Interviewer: The surface this nanobody covers is a patch of strands and adjoining loops on a DUF4399 domain-containing protein.

The target sequence is: MKTLIRHALSASLFTSLGLAAAAFAQDATVTISSPADGAKLAATAPIEIVFDVAPGPRGDHTHLYVDGNEAAVLRQLKGSHKLEPLASGTHELCIKVVNKNHTPIGVDKCVKVDVQ

The starting binder is: DVQLVESGGGLVQPGGSLRLSCAASGFTDDYYAMGWFRQAPGKEREFIGAIGQYSDNPYYAISERGRFTISRDNSKNTLYLQMNSLRPEDTAVYYCAAAKLGVVTNTRPSRYDYWGQGTLVTVSS

The two are predicted to dock like this:
């Protein structure tokens, strides 16, 4: 495991600041309208993931993750992605907001599905 | 035209190590999963592992015993396979493969759209 260098991140904290409310208003958002969290899905069918993303000032686009594994780059902010059928069992689908360099900015949305 | 070219194969004694490279060119999409397979004589291609384009967390076959490490350098469009503690049963042709919009947990050879010509690894005394 590579040791993460702890940059002196304390500097970000005089953030402070009287701008805190504005910073929250500028944060990215991710909505997944389908599948619903807890949905039961057939193992033989592709999974249509329907999303609506506001990337905020730090974000650019999103990446799809399946069970912690990167599975797609989603250039559209609002739309859908057809994911190949998954094996039976519980799976976690996450859409993570990334910047132009494909680095996650710390905003995501996840749903868990049961594939049967 | 997507092209994948493996290198680094050869003869090695049991217990030895090899590092395989796969130079990729011609990707026209922002996202390709890349993986390693191997094929021993008379056997089907066997999945070793794969990694997403922007991930540093490879997915390995359940049968993989932790002797192999996959990494990817997007600045050089190169995929690597570090093989340690090699055994005679690791003798095979090793293939690099790429899957456009691939999910690394789909381990079937038929999911991979592009294949290299392979590099032979022989583990023998």
């Amino acid at each position: 495991m590579k040791t993460l260098i702890r940059h002196a991140l304390s500097a970000s904290l005089f953030t402070s600041l009287g701008l805190a409310a504005a910073a929250f208003a500028q944060d990215a958002t991710v909505t997944i309208s389908s599948p619903a969290d807890g949905a039961k899905l057939a193992a033989t069918a592709p999974i249509e993931i329907v999303f609506d993303v506001a990337p905020g000032p730090r974000g650019d686009h999103t990446h799809l993750y399946v069970d912690g594994n990167e599975a797609a780059v989603l250039r559209q902010l609002k739309g859908s992605h057809k994911l190949e059928p998954l094996a039976s069992g519980t799976h976690e689908l996450c859409i993570k907001v990334v910047n132009k360099n494909h680095t996650p900015i710390g905003v995501d949305k996840c749903v868990k599905v049961d594939v049967q | 035209d997507v092209q994948l070219v493996e290198s680094g194969g050869g003869l090695v004694q049991p217990g030895g190590s090899l590092r395989l490279s796969c130079a990729a060119s011609g990707f026209t999409d922002d996202y390709y999963a890349m993986g390693w397979f191997r094929q021993a004589p008379g056997k089907e291609r066997e999945f070793i592992g794969a990694i997403g384009q922007y991930s540093d967390n490879p997915y390995y076959a359940i049968s993989e015993r932790g002797r192999f490490t996959i990494s990817r350098d997007n600045s050089k469009n190169t995929l690597y396979l570090q093989m340690n503690s090699l055994r005679p049963e690791d003798t095979a042709v090793y293939y690099c493969a790429a899957a456009k919009l691939g999910v690394v947990t789909n381990t079937r050879p038929s999911r991979y759209d592009y294949w290299g010509q392979g590099t032979l690894v022989t583990v023998s005394s």

How should we read the results?

Designer: Every structure and outcome is a computed prediction, unchecked by experiment. Numbering runs sequentially along each chain, without an antibody scheme. Each round is compared with the parent sequence, the best design so far.

Interviewer: Does the p.Tyr31Pro + p.Val103Leu variant gain or lose affinity?

Designer: It is predicted to lose a great deal. In the parent, Tyr31 in CDR1 lies along target Glu70 through Val73 and hydrogen-bonds to the Glu70 backbone, while Val103 in CDR3 touches target Glu84. The variant has no reliable placement, and neither substitution can be blamed alone.

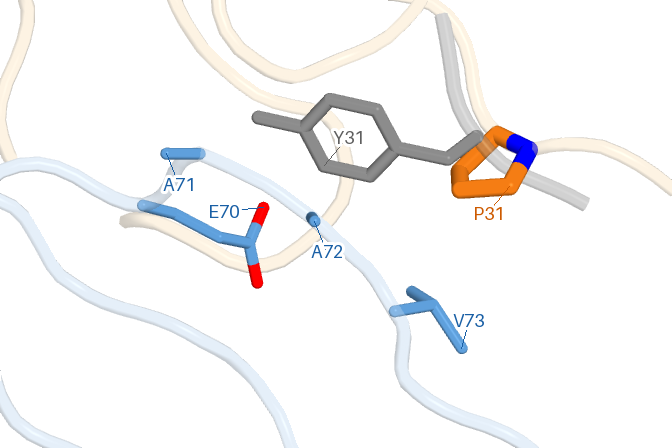
Here p.Tyr31Pro is overlaid on the parent pose near target Glu70 through Val73, with the old side chain gray, the new orange and target residues blue. Only one of the repeated predictions is pictured each time, with dashes for its possible hydrogen bonds; only those that persist from model to model count as bonds in the text.

Interviewer: If we introduce p.Ala33Leu + p.Val103Leu, should we expect improvement?

Designer: Yes, improvement is expected, and both carry forward. Leu103 keeps the contact with target Glu84 and reaches Val66, plausibly burying more hydrophobic surface. Binder Asp30 also gains contact with target Val73. Position 33 in CDR1 makes no consistent contact before or after, but could contribute indirectly.

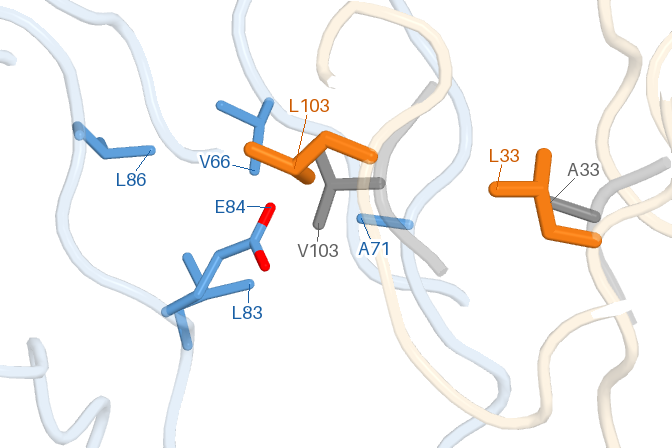
The pair p.Ala33Leu + p.Val103Leu appears with target Val66, Leu83, Glu84 and Leu86.

Interviewer: Would p.Leu103Lys strengthen the grip?

Designer: No, the predicted grip weakens sharply, and the pose becomes uncertain. Although target Glu84 might seem to invite lysine, leucine also touches Val66, which probably suits an uncharged neighbour.

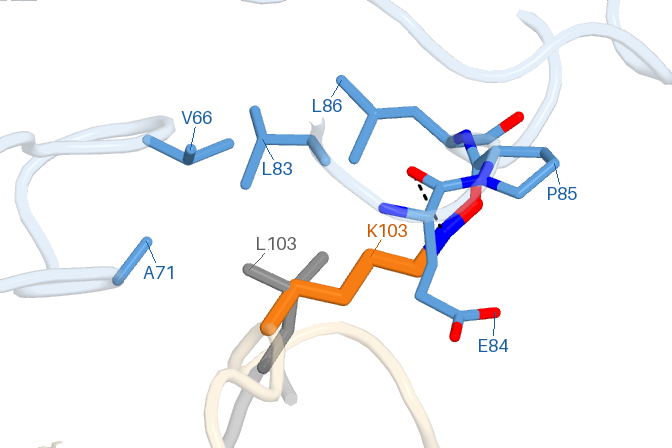
The substitution p.Leu103Lys appears beside target Val66 and Glu84.

Interviewer: Quick check on p.Leu103Ala: gain, loss, or wash?

Designer: A large predicted loss. Alanine gives up target Val66 and Glu84 and only grazes Ala71. Being nonpolar seems insufficient without reach.

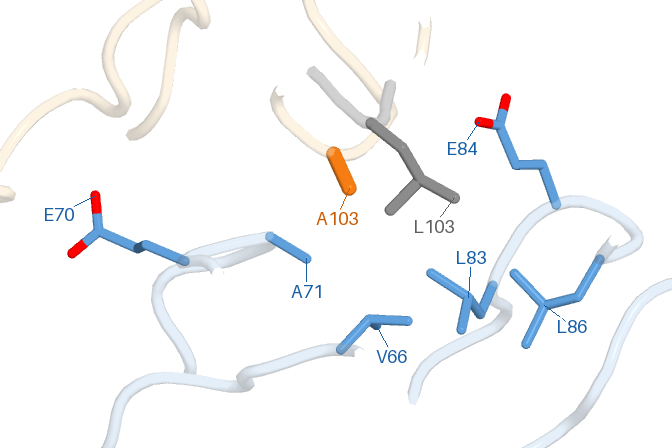
The substitution p.Leu103Ala appears with target Val66, Ala71 and Glu84.

Interviewer: Tell me whether p.Tyr54Ser + p.Leu103Lys gains or loses affinity.

Designer: Predicted affinity falls steeply, with no dependable pose. Tyr54 in CDR2 rests against target His63, Glu70, Val73 and His102 and hydrogen-bonds to His102, a spread serine is too small to cover. But the lysine is already damaging alone, so serine's share is unknown.

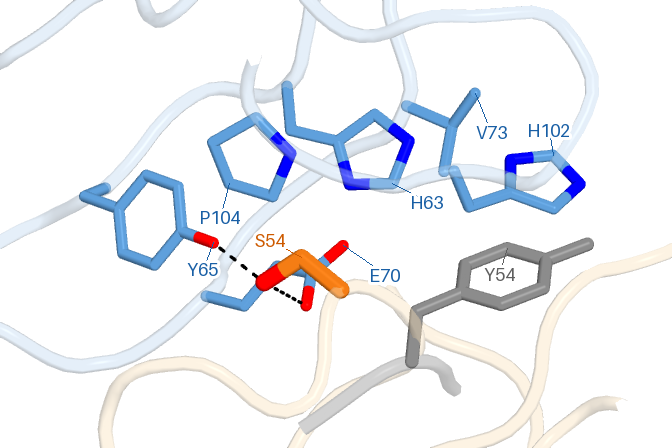
The substitution p.Tyr54Ser appears among target His63, Glu70, Val73 and His102.

Interviewer: Should we expect p.Tyr31Pro + p.Asn57His to improve the binder?

Designer: Yes, improvement is expected, and both join the parent sequence. The pose shifts. Pro31 gives up tyrosine's hydrogen bond to target Glu70 and sits against His63, Val73 and His102. In CDR2, where Asn57 only brushes target Asn69, histidine hydrogen-bonds to the Asp67 backbone.

Binder Tyr54 leaves target His63 and Val73 and gains a backbone hydrogen bond to Tyr65, while binder Ser55 engages target Asn69 and Glu70. Proline also features in the first round's loss, so its value probably depends on context, here including Leu33 and His57.

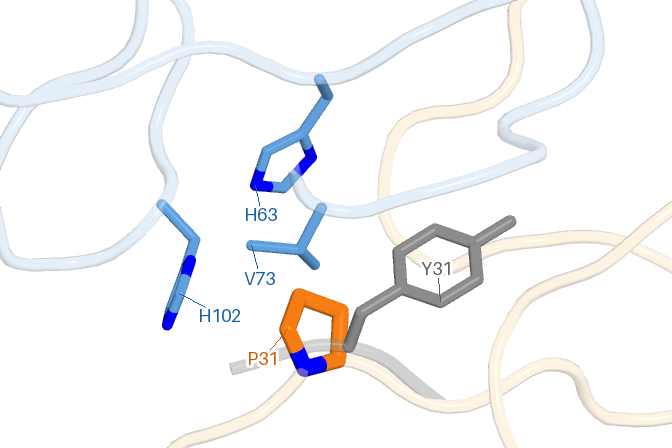
Here p.Tyr31Pro appears with target His63, Val73 and His102, the old binder overlaid on the new pose.

Interviewer: Would p.Leu103Ala strengthen this parent's grip?

Designer: No, the modelled grip weakens. Leu103 now nestles against target Val66, Leu83, Glu84 and Leu86. Alanine keeps only Glu84, suggesting that the hydrophobic contacts matter. The salt bridge from binder Asp30 to target Arg75 also disappears, as does Tyr54's bond to target Tyr65.

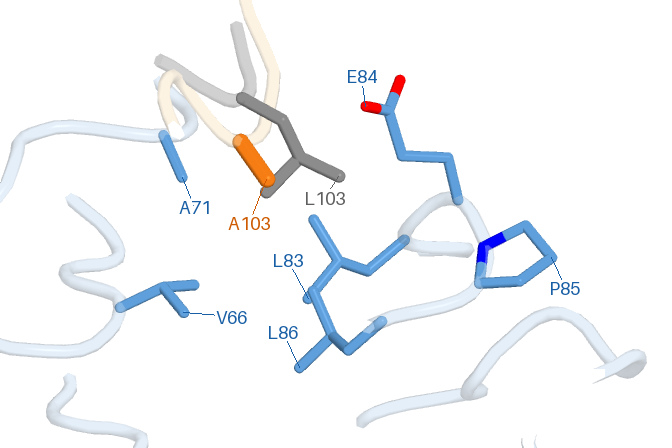
The substitution p.Leu103Ala appears with target Val66, Leu83, Glu84 and Leu86.

Interviewer: Gain, loss, or wash for p.Pro31Thr + p.Gly102Phe?

Designer: A heavy predicted loss, without a trustworthy pose. Threonine replaces the ring lying against target His63, Val73 and His102. Gly102 in CDR3 hydrogen-bonds backbone to backbone with target Ala71, an approach phenylalanine might obstruct. Either substitution could be responsible.

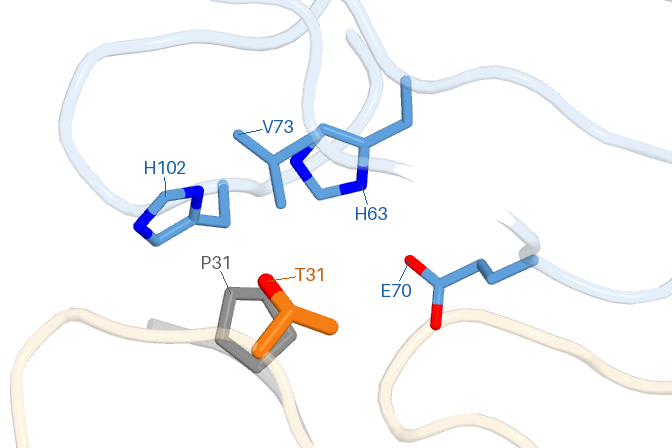
Here p.Pro31Thr is overlaid on the parent pose near target His63, Val73 and His102.

Interviewer: Does p.Leu101Tyr gain or lose affinity?

Designer: It loses substantially in the prediction, and its placement is unclear. Leu101 in CDR3 lies against target Glu70 and Ala72, where a longer, rigid aromatic side chain may not fit.

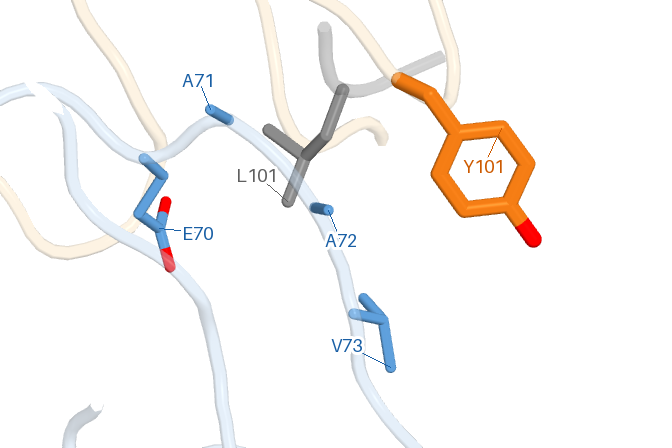
Here p.Leu101Tyr is overlaid on the parent pose beside target Glu70 and Ala72.

Interviewer: If we introduce p.Gly102Asn, should the binder improve?

Designer: No, expect a steep decline, with no settled pose. Asparagine could in principle keep the backbone bond to target Ala71, so I infer that this spot needs glycine's smallness or flexibility. That also fits the phenylalanine variant.

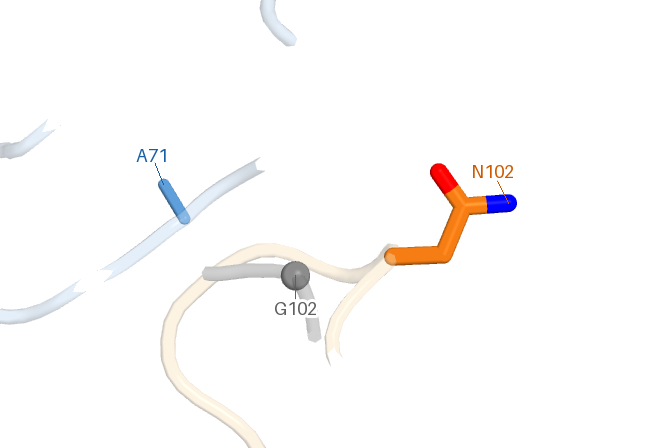
Here p.Gly102Asn is overlaid on the parent pose beside target Ala71.

Interviewer: Would p.Tyr59Val tighten the grip?

Designer: No, predicted binding is much weaker. Tyr59 in CDR2 hardly reaches target Asn69, while valine makes fuller contact with it. The contacts don't explain this decline.

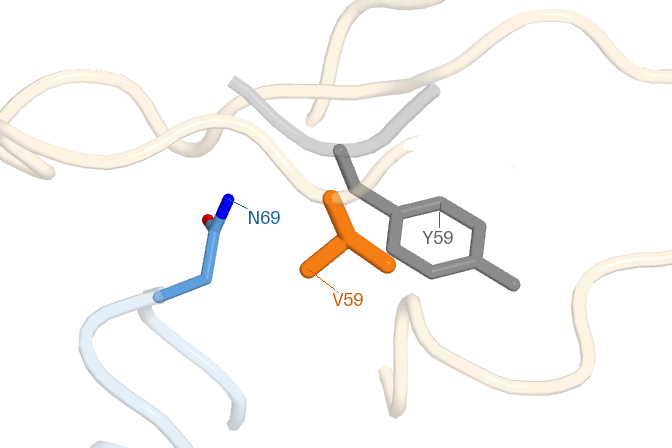
The substitution p.Tyr59Val appears beside target Asn69.

Interviewer: Quick check on p.Pro31Tyr + p.Leu103Val: gain, loss, or wash?

Designer: A predicted loss. Restoring these starting residues shifts the pose. Tyr31 regains its original contacts, and Tyr54 returns to target His63 and Val73 but loses its bond to Tyr65. Binder Ser55 loses its contact with target Asn69 and its bond to Glu70. Val103 touches target Val66 and Leu86 and makes a backbone hydrogen bond to Glu84, but misses Leu83. The two effects cannot be separated.

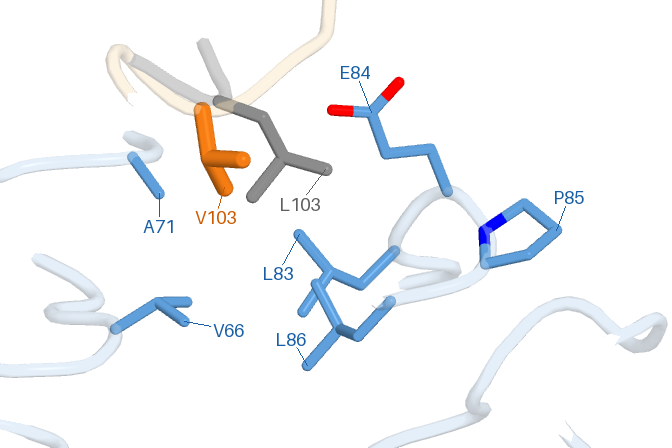
The substitution p.Leu103Val appears with target Val66, Leu83, Glu84 and Leu86.

Interviewer: Tell me whether p.Ser55Asp gains or loses affinity.

Designer: It gains predicted affinity and carries forward. This CDR2 aspartate keeps serine's contact with target Asn69 and its bond to the Glu70 backbone, and adds a hydrogen bond to Asn69. Binder His57 gains a backbone bond to that same asparagine. These additions apparently outweigh having a negative charge close to target Glu70.

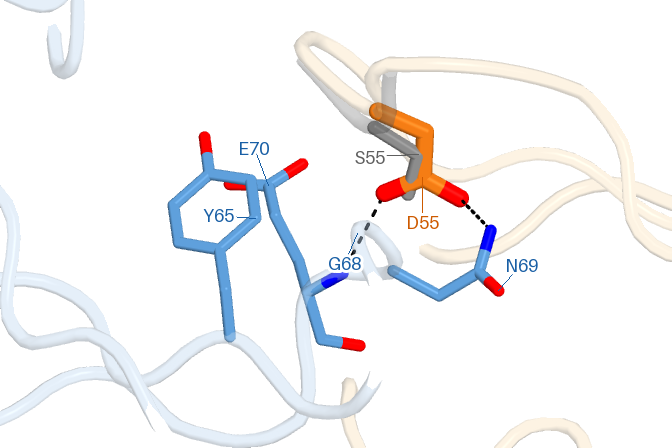
The substitution p.Ser55Asp appears with target Tyr65, Gly68, Asn69 and Glu70.

Interviewer: Should we expect improvement from p.Pro58Tyr?

Designer: No, expect a large decline, with the pose in doubt. Pro58 in CDR2 only skims target Asn69, so contacts explain little. Its rigidity may hold the preceding residues in place.

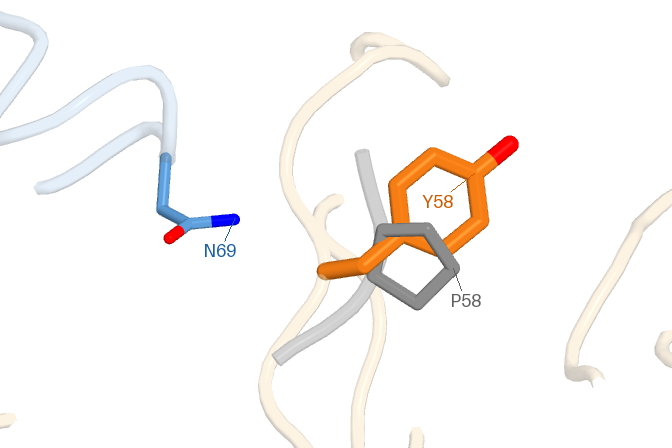
Here p.Pro58Tyr is overlaid on the parent pose near target Asn69.

Interviewer: Would p.Tyr54Ile + p.Pro58Leu strengthen binding?

Designer: No, computed binding weakens greatly, and no convincing pose emerges. In this parent, Tyr54 lies against target His102, Thr103 and Pro104, hydrogen-bonds to Thr103, and uses its backbone to bond with Tyr65 and Glu70. Isoleucine lacks the ring and hydroxyl, but losing Pro58 could also account for the result.

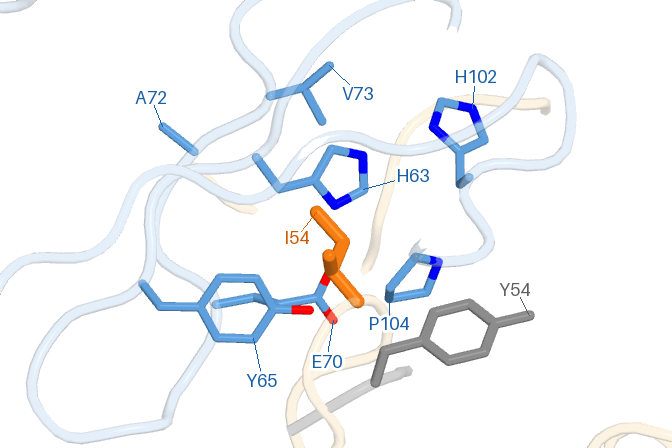
Here p.Tyr54Ile is overlaid on the parent pose among target Tyr65, Glu70, His102 and Pro104.

Interviewer: Is p.Asp56Ala + p.Tyr59Asp a gain, loss, or wash?

Designer: A large predicted loss, with no reliable placement. Asp56 in CDR2 pairs its backbone with target Gly68 and forms a salt bridge to Lys96, which alanine cannot supply. Tyr59 only brushes target Asn69, yet replacing it with valine is already costly, so the bridge may not be the whole story.

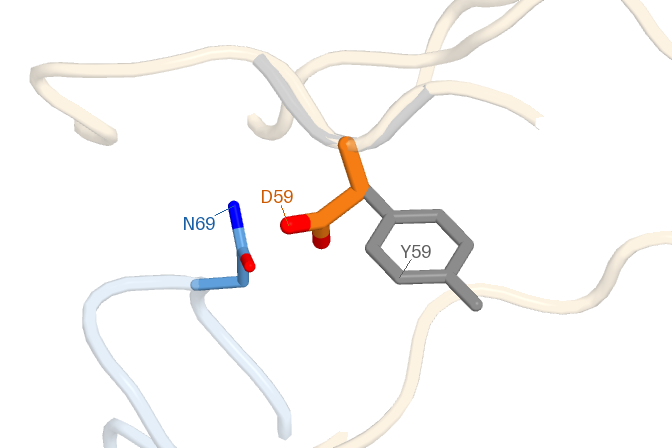
Here p.Tyr59Asp is overlaid on the parent pose near target Asn69.

Interviewer: Which design is best overall?

Designer: The one carrying p.Tyr31Pro + p.Ala33Leu + p.Ser55Asp + p.Asn57His + p.Val103Leu. It is predicted to be far better than the start, with a confidently modelled interface.

Its sequence is: DVQLVESGGGLVQPGGSLRLSCAASGFTDDPYLMGWFRQAPGKEREFIGAIGQYDDHPYYAISERGRFTISRDNSKNTLYLQMNSLRPEDTAVYYCAAAKLGLVTNTRPSRYDYWGQGTLVTVSS

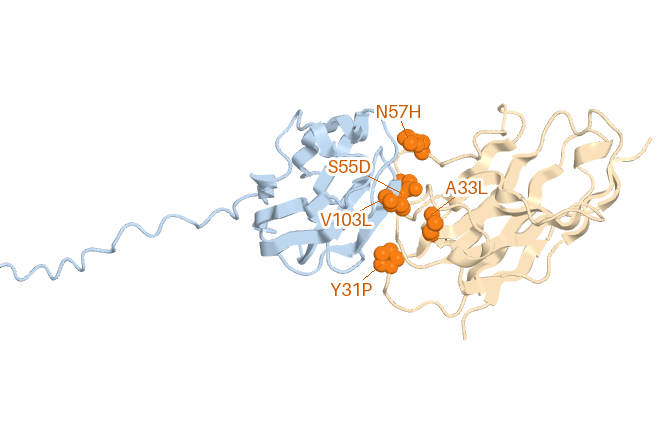
The whole complex shows the target in pale blue, the binder in pale orange and side chains differing from the start as orange spheres.

Interviewer: What does this target want from a binder?

Designer: The predictions favor a CDR2 that hydrogen-bonds along the target stretch from Tyr65 to Glu70, using binder Gln53 through His57. That includes aromatic Tyr54 against the target's His102 loop, Asp55 bonding to target Asn69, and acidic Asp56 facing target Lys96. In CDR1, they favor Asp30 opposite target Arg75, and compact Pro31 when accompanied by Leu33 and His57. In CDR3, they favor leucine at 101, glycine at 102, and a hydrophobic side chain with leucine's reach at 103, meeting target Val66, Leu83 and Leu86.

They argue against lysine or alanine at binder position 103, extra bulk at 101 or 102, and replacing Pro58 or Tyr59 merely because they make so little contact.